# Antibody Fv variants at the surface of a glucosamine 6-phosphate N-acetyltransferase

## The starting interface

The starting design is an antibody Fv set against the helices, strands and loops of glucosamine 6-phosphate N-acetyltransferase from *Rhodosorus marinus*.

Target: MEAFKVRYMESEDYDRGLFEVLQQLTTSPKVERQVFEKLLEEVKSDGYYHWMVVEVDGLVVGCGSLVVERKLIHSCGLVGHVEDVVVDESVRGKGAGKALIKKLSEKAKEVGCYKAILDCQDDRVPFYEKCDYNRRGAQMALYF

Starting design: VH: EVQLQESGPSLVKPSQTLSLTCSVTGDAEYVVGISWIRKFPGNKLEYMGYIYLGRPIGYHPSLKSRISITRDTSKNQYYLQLNSVTTEDTATYYCASGIQDVWGAGTTVTVSS VL: DIVLTQSPATLSVTPGDSVSLSCRASQSVSTSLHWYQQKSHESPRLLIKYASKSMSGIPSRFSGSGSGTDFTLSINSVETEDFGMYFCQQYSISLTTFGGGTKLEIK

Predicted starting complex, target first:
Amino acid sequence: MEAFKVRYMESEDYDRGLFEVLQQLTTSPKVERQVFEKLLEEVKSDGYYHWMVVEVDGLVVGCGSLVVERKLIHSCGLVGHVEDVVVDESVRGKGAGKALIKKLSEKAKEVGCYKAILDCQDDRVPFYEKCDYNRRGAQMALYF
Amino acid sequence: EVQLQESGPSLVKPSQTLSLTCSVTGDAEYVVGISWIRKFPGNKLEYMGYIYLGRPIGYHPSLKSRISITRDTSKNQYYLQLNSVTTEDTATYYCASGIQDVWGAGTTVTVSS
Amino acid sequence: DIVLTQSPATLSVTPGDSVSLSCRASQSVSTSLHWYQQKSHESPRLLIKYASKSMSGIPSRFSGSGSGTDFTLSINSVETEDFGMYFCQQYSISLTTFGGGTKLEIK
Repeated sequence: MEAFKVRYMESEDYDRGLFEVLQQLTTSPKVERQVFEKLLEEVKSDGYYHWMVVEVDGLVVGCGSLVVERKLIHSCGLVGHVEDVVVDESVRGKGAGKALIKKLSEKAKEVGCYKAILDCQDDRVPFYEKCDYNRRGAQMALYF
Repeated sequence: EVQLQESGPSLVKPSQTLSLTCSVTGDAEYVVGISWIRKFPGNKLEYMGYIYLGRPIGYHPSLKSRISITRDTSKNQYYLQLNSVTTEDTATYYCASGIQDVWGAGTTVTVSS
Repeated sequence: DIVLTQSPATLSVTPGDSVSLSCRASQSVSTSLHWYQQKSHESPRLLIKYASKSMSGIPSRFSGSGSGTDFTLSINSVETEDFGMYFCQQYSISLTTFGGGTKLEIK
């Protein structure tokens, strides 16, 4: 019996709680439907972005993104960047977050990335270590 | 599999508060949203509101001043309160989960003197 | 607020007939429109989600179409168990409304 499903984002997710879950990452207004649908179509067509959601009971309870970076190093290799990961507190500890990260990591490998990387706060390191990620260095940011 | 069951009074007097409970059994831990819907005499359905990830949202505008939807996760129960009822609130009340693909059996409430 | 207008209010048919039930939205709802069946003394049953996506276990004679403001539920070769009320619903987690219903009855 499957309690949740990890899948690609769909335009209908606008009505299934996608933006309500995304507000847990940051305080931002829900975008207009047309803006979301246009951006989703562009993302699907360019192949660099893989936007996925976690669905439970027909509703979005989490989401995450894989961004594929082309590099000159490592024989013009590819690196997957896992970004914007959120899973609602009410479904944490039930494997939904691990399943989401596994799906994004498998997609990175499938498309030819030689590694997948992400940033997280210190209290999230144990979670990502359970997803086979290893701690590497520190994040540096410059805000404008 | 999830089962939903509504419970509460079958008769309420005008001006009182209607209080109903939706009890969730089966795979209750996977229920992330519960909505309340009522059916009036004459077969009209009205969406009343939704509680999603513990947060009430989407209250019907005509009910907004007198409706409250809450939950108790330790009991797997969801609650509807409707204040200041009138005879126009006589209806069969349902709870439903998800995108309203699973419904309770409904409970009929009559508002009468 | 979005108003859903269902027509006709009542549709009288003989088993074996094919029928179309209409739902019109007062403004665009994209494809966020569901169809329900409710028989006497039963809870509503979701037939079609998101305009055209059949729920598991729904007979293939039921189909949905449309987007924007005009939606149709089609029943190809009505069977005796199909008689009852049919409702459309504009679905959103933040706000939803139901249509007034169409009664499908035996002629």

Residues are numbered sequentially along each chain, not by an antibody convention. All structures and outcomes here come from structure prediction, and none was measured at the bench.

Heavy Val32 rests against target Val56, Leu59 and Val61. Heavy Tyr52 lies across target Gly17, Glu20 and Leu59, and heavy Leu53 meets target Asp88. CDR-H3 faces the target's Asp57–Gly58 loop, bringing the like charges of heavy Asp101 and target Asp57 close. Light Ser32, Tyr91, Ser92 and Ile93 gather around target Asp15, while light Tyr50 covers target Glu12 and Arg16.

## The heavy loops and the Asp15 region

The first mutant has arginine in place of heavy Tyr30, phenylalanine in place of heavy Tyr52 and lysine in place of heavy Ser97. It is superior by the score and becomes the running best. Lys97 forms a salt bridge with target Asp57, which serine only grazed, although heavy Gly98 loses its backbone hydrogen bond there. Phe52 gives up tyrosine's hydrogen bonds to the backbone of target Gly17 and Val60, but keeps the packing and adds target Val21. Arg30 only brushes target Ala3, where tyrosine rested. Charge pairing is a plausible benefit, but no swap is tested alone.

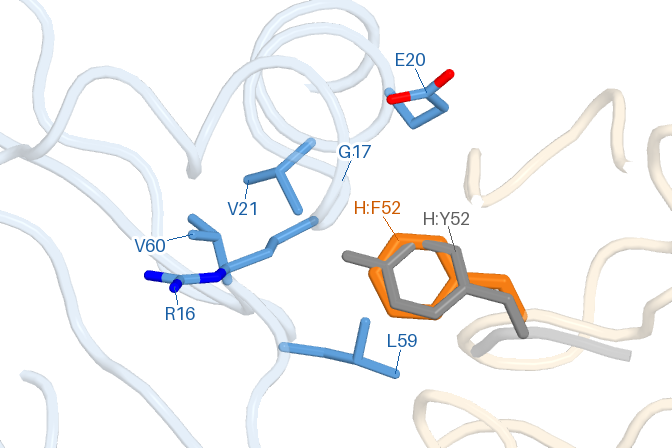
Phenylalanine in place of heavy Tyr52 near target Gly17, Glu20, Val21 and Leu59, with the old side chain gray, the new one orange and target residues blue. In every panel, a dashed line is a polar contact in that particular model; the description keeps to bonds found in a majority of the models.

With phenylalanine in place of light Tyr91, the modelled interaction gets stronger, and the swap is carried forward. Either ring lies against target Asp15, and heavy Tyr50 now reaches target Leu59. The hydroxyl seems dispensable, though the contacts do not clearly explain the gain.

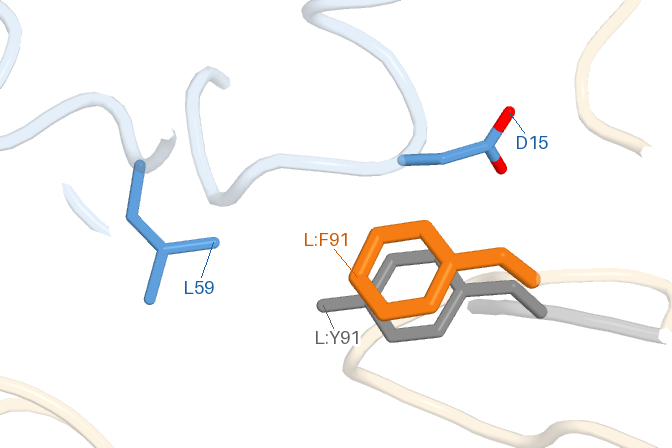
Phenylalanine in place of light Tyr91, with target Asp15 and Leu59.

Valine in place of light Thr31 leaves the score about level and is not kept. A hydrogen bond to target Glu12 becomes a nonpolar contact from a side chain of similar shape, suggesting that the bond contributes little.

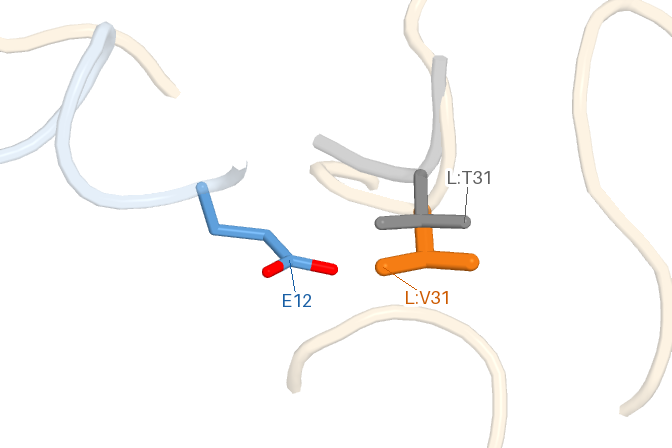
Valine in place of light Thr31, beside target Glu12.

Next come valine in place of heavy Ile34, isoleucine in place of heavy Leu53 and serine in place of heavy Lys97, a mutant disfavored by the calculation. Position 34 has no lasting target contact either way. Ile53 keeps target Asp88 but loses Val61, which leucine reaches in the running best. Ser97 forfeits the salt bridge to target Asp57, and the returning hydrogen bond from heavy Gly98 apparently does not make up for these losses.

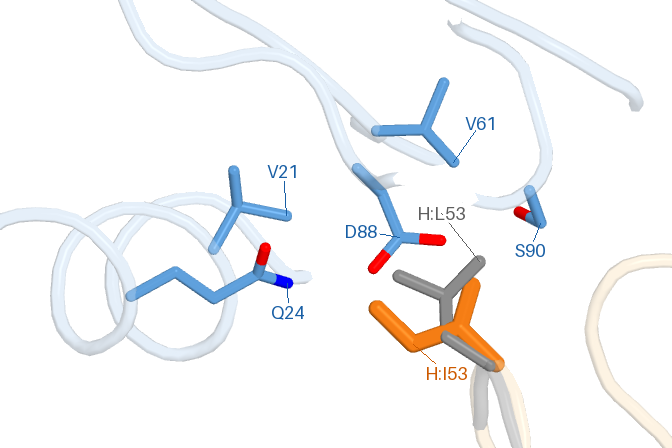
Isoleucine in place of heavy Leu53, near target Val61 and Asp88.

## CDR-L2, CDR-H2 and their neighbors

For arginine in place of light Lys53, the calculation shows no real preference, so lysine stays. Arginine gains salt bridges to target Glu10 and Glu12 but remains near the like charge of target Arg16. Exposed ion pairs compete with water, which may be why they add so little.

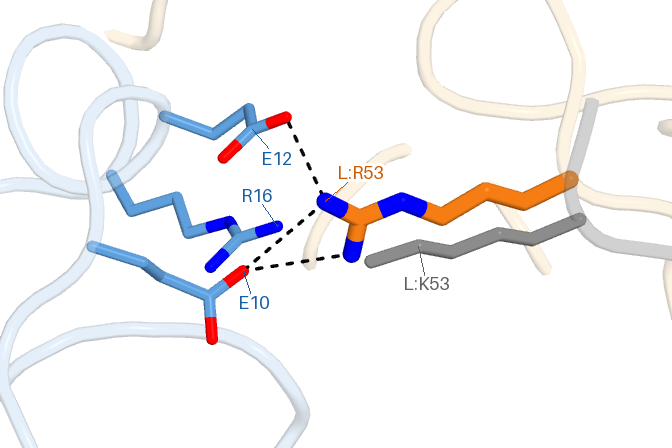
Arginine in place of light Lys53, with target Glu10, Glu12 and Arg16.

A mutant with serine in place of heavy Arg30, aspartate in place of heavy Leu53 and threonine in place of light Ile93 is far less likely to bind, by the model. It cannot be placed reliably on the target. In the running best, Arg30 hydrogen bonds to the backbone of target Glu2 and Ala3, and Ile93 lies against target Arg16, Gly17 and Glu20. Shorter polar residues may not replace these contacts, and Asp53 would put an acid beside target Asp88.

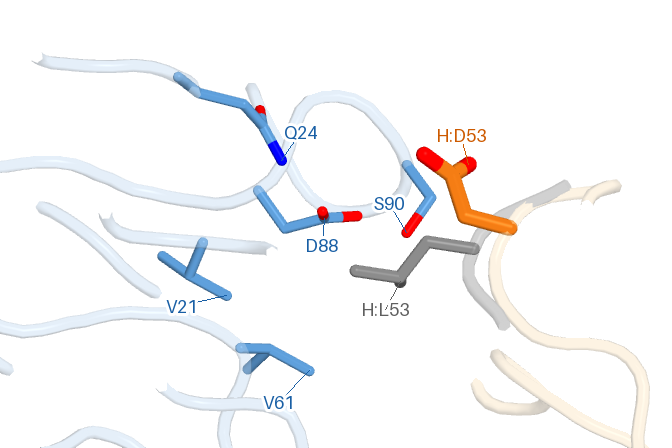
Aspartate in place of heavy Leu53, with target Val61, Asp88 and Ser90.

Glycine in place of heavy Tyr50, together with serine in place of light Thr96, is favored by the calculation and gives the new running best. Tyrosine's contact with target Leu59 disappears, and neither new residue steadily touches the target. Light Ile93 shifts from target Arg16 and Gly17 to Leu59, heavy Ile57 gains target Glu20, and heavy Phe52 leaves target Val21. The smaller residues may give neighboring loops room to settle.

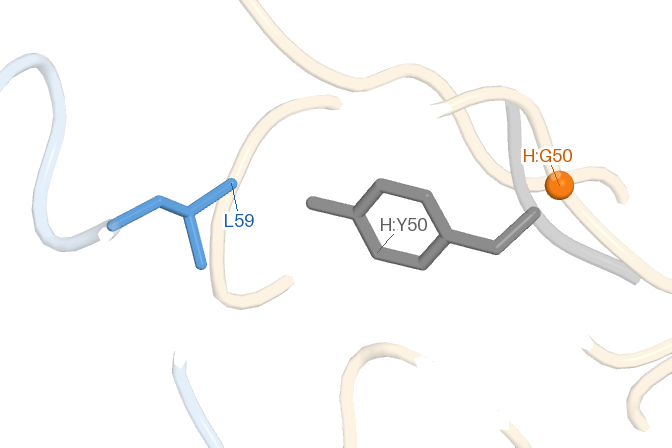
Glycine in place of heavy Tyr50, with target Leu59.

## Around CDR-H1

The modelled interaction gets much weaker with tyrosine in place of heavy Arg30, glycine in place of light Ser30 and threonine in place of light Phe91. No dependable arrangement of the complex emerges. The swaps remove the side chains that hydrogen bonded to target Ala3 and Glu37, along with the ring against target Asp15. Their separate costs are unknown.

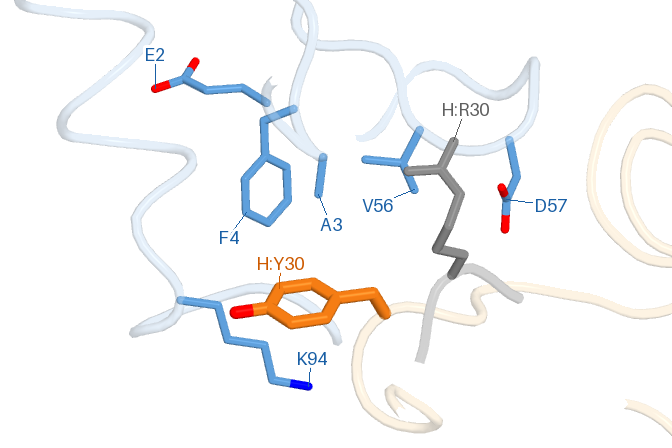
Tyrosine in place of heavy Arg30, near target Glu2, Ala3 and Lys94.

Phenylalanine in place of heavy Arg30, paired with serine in place of heavy Lys97, is inferior by the score. Phe30 leans on target Ala3 and Lys94 but cannot supply arginine's hydrogen bond. Ser97 again gives up the salt bridge to target Asp57. Both mutants that restore this serine lose ground, which suggests that lysine matters, though each has other swaps.

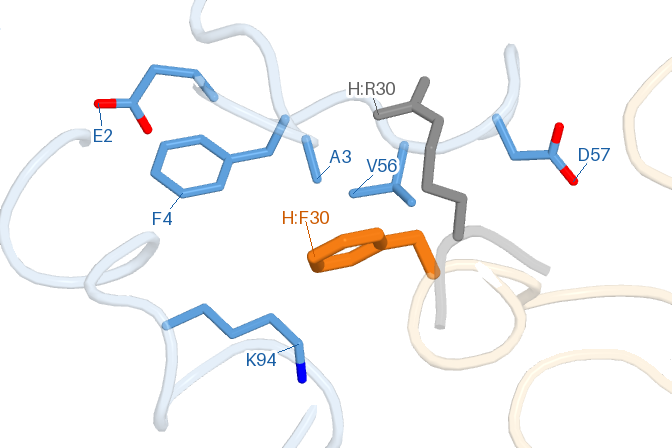
Phenylalanine in place of heavy Arg30, with target Ala3, Asp57 and Lys94.

## CDR-H2 and CDR-H3 along the target strands

Another mutant carries leucine in place of heavy Phe52, leucine in place of heavy Arg55 and threonine in place of heavy Ile99. The calculation strongly disfavors it and leaves its position on the target uncertain. Arg55 only skimmed target Glu20, so the likelier costs are the ring spanning target Gly17, Glu20 and Leu59 and the isoleucine covering target Gly58.

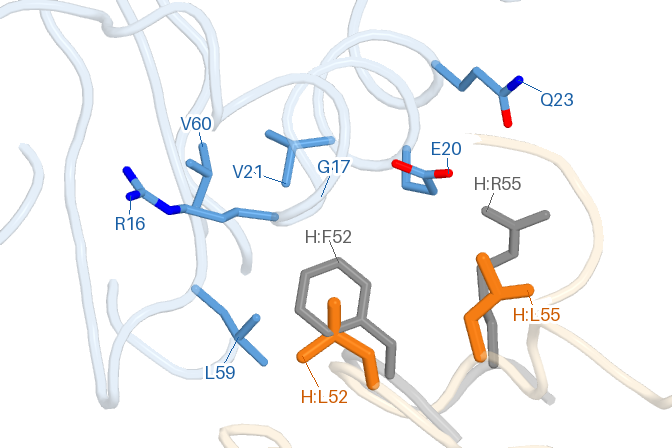
Leucines in place of heavy Phe52 and Arg55, with the mutant laid onto the earlier design's pose near target Gly17, Glu20 and Leu59.

Glycine in place of heavy Val31 with phenylalanine in place of heavy Leu53 is far inferior by the score. Val31 had only a marginal contact with target Asp57, and glycine has no steady one. Phe53 adds target Val60 to leucine's contacts, but heavy Phe52 leaves target Gly17 and Glu20, and heavy Arg30 loses its hydrogen bond. The bulkier ring or the more flexible glycine may unsettle the loops.

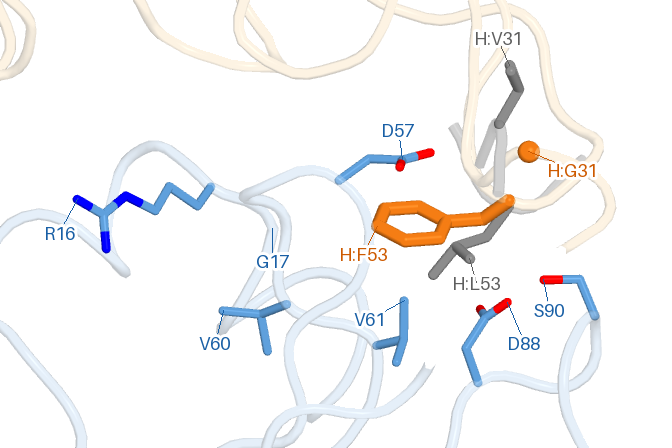
Phenylalanine in place of heavy Leu53 and glycine in place of heavy Val31, with target Asp57, Val60, Val61 and Asp88.

With methionine in place of heavy Phe52, arginine in place of heavy Leu53 and valine in place of light Ile93, binding is much less likely, by the model. Met52 makes only glancing contacts where the ring lay firmly. Arg53 moves to target Ser90 and Val91, near the like charge of Lys94. Val93 keeps the backbone hydrogen bond to target Asp15 but trades Leu59 for Arg16. Thinner cover of target Leu59 and Val61 may account for the drop.

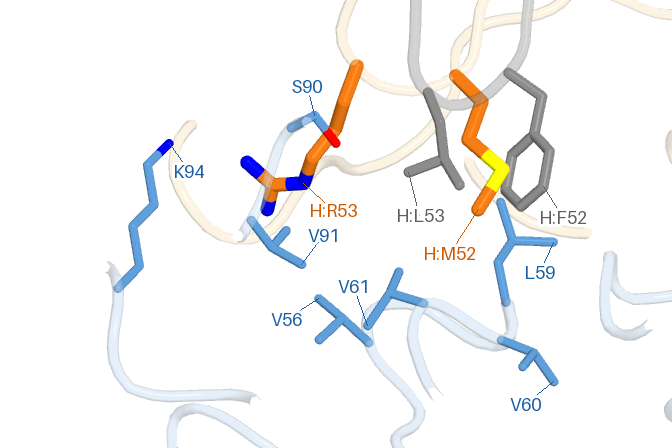
Arginine in place of heavy Leu53 and methionine in place of heavy Phe52, with target Leu59, Val61, Ser90 and Lys94.

Asparagine in place of heavy Arg30, histidine in place of heavy Leu53 and leucine in place of heavy Gly98 greatly weaken the modelled interaction. Asn30 lacks the hydrogen bond to target Ala3, His53 keeps target Val61 but loses Asp88, and Leu98 finds no stable partner. Heavy Phe52 also leaves target Gly17 and Glu20, and heavy Lys97 sits less closely against target Asp57. New hydrogen bonds from heavy Gln100 and light Ser92 apparently do not compensate.

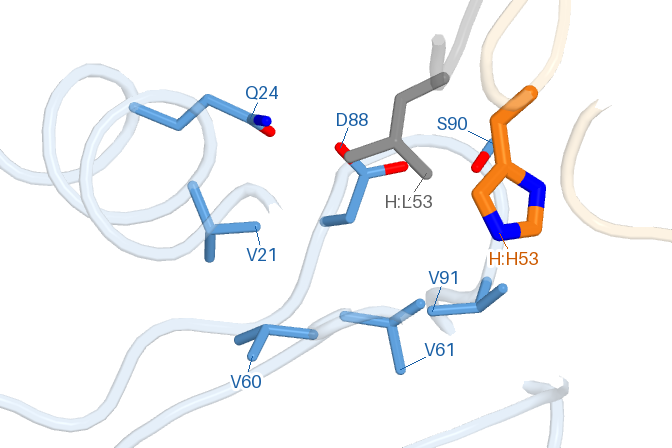
Histidine in place of heavy Leu53, near target Val61 and Asp88.

Alanine in place of heavy Gly98, on its own, is disfavored by the calculation. Glycine lightly touched target Asp57 and Leu59, while alanine grazes only Leu59. Heavy Val32 loses target Val61, and heavy Arg30 its hydrogen bond. This turn may need glycine's small size or backbone freedom.

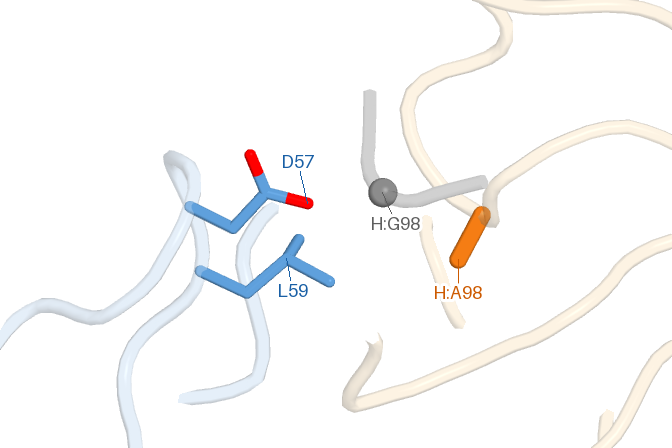
Alanine in place of heavy Gly98, beside target Asp57 and Leu59.

## The acidic residues Asp88 and Asp15

The score rates glutamate in place of heavy Leu53 with threonine in place of light Ser30 as far inferior. The model finds no convincing way to seat this mutant. Glutamate would bring negative charge to where leucine met target Val61 and Asp88, so repulsion is plausible. Threonine could also disturb serine's hydrogen bond to target Glu37.

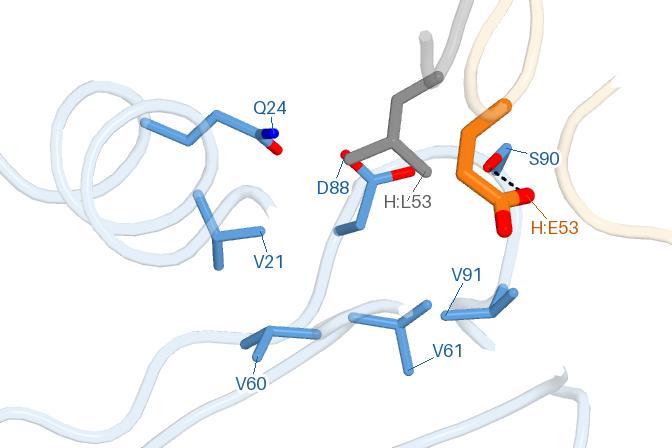
Glutamate in place of heavy Leu53, with target Val61, Asp88 and Ser90.

Tryptophan in place of light Val29 with aspartate in place of light Ile93 makes the modelled interaction much weaker. Trp29 reaches target Asp15, whereas valine only brushed target Arg33. Asp93 keeps the backbone bond to Asp15 and adds hydrogen bonds to the backbone of target Arg16 and Gly17. However, it abandons target Leu59 and sits near the acidic Asp15 and Glu20, while heavy Phe52 and Ile57 both lose target Glu20. Repulsion and lost packing may outweigh the new bonds.

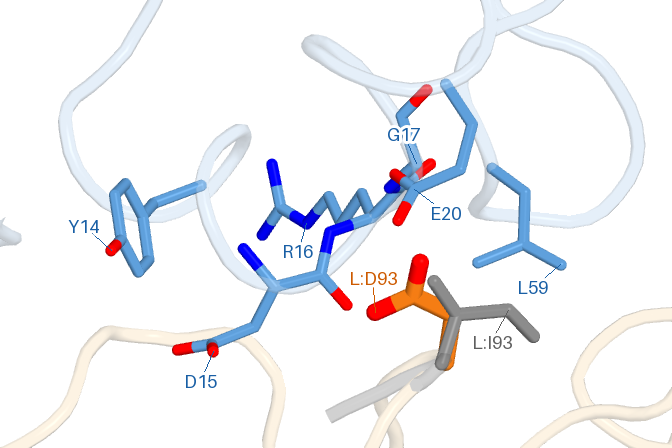
Aspartate in place of light Ile93, among target Asp15, Arg16, Gly17, Glu20 and Leu59.

## What the predictions favor

The best design overall is the running best established by the heavy Gly50 and light Ser96 mutant, which also carries heavy Arg30, Phe52 and Lys97 and light Phe91. It is far superior to the start by the score, and its interface is predicted with confidence.

Final design: VH: EVQLQESGPSLVKPSQTLSLTCSVTGDAERVVGISWIRKFPGNKLEYMGGIFLGRPIGYHPSLKSRISITRDTSKNQYYLQLNSVTTEDTATYYCAKGIQDVWGAGTTVTVSS VL: DIVLTQSPATLSVTPGDSVSLSCRASQSVSTSLHWYQQKSHESPRLLIKYASKSMSGIPSRFSGSGSGTDFTLSINSVETEDFGMYFCQQFSISLSTFGGGTKLEIK

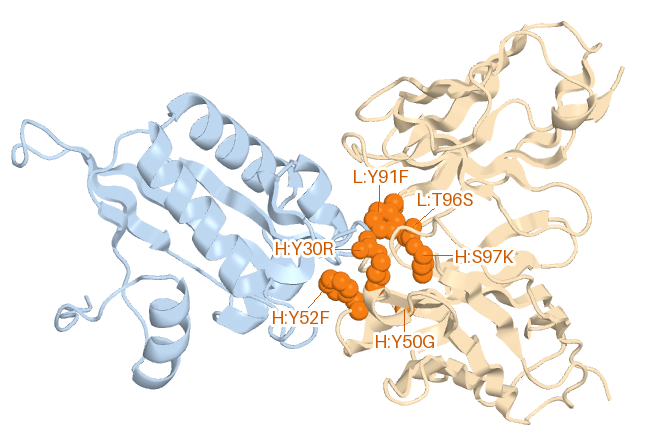
The whole final complex, with the target pale blue, the binder pale orange and side chains that differ from the start as orange spheres.

The predictions favor nonpolar cover of target Val56, Gly58, Leu59 and Val61 by heavy Val32, Phe52, Leu53 and Ile99 and light Ile93. They favor lysine at heavy 97 opposite target Asp57, and arginine at heavy 30 reaching the backbone of target Ala3. Target Asp15 is held by a phenyl ring at light 91, the hydroxyl of light Ser32 and the backbone of light 93. Small residues suit heavy 50 and light 96 as a pair, and glycine suits heavy 98. Apart from light Phe91 and heavy Gly98, these preferences rest on combined swaps or modelled contacts.

The calculations argue against acids at heavy 53 or light 93, where the target is already acidic, and against a side chain at heavy 98. Every mutant that replaces heavy Leu53 or the phenyl ring of heavy Phe52 fares worse, though always alongside other swaps. Extra salt bridges from light 53 bring no predicted benefit.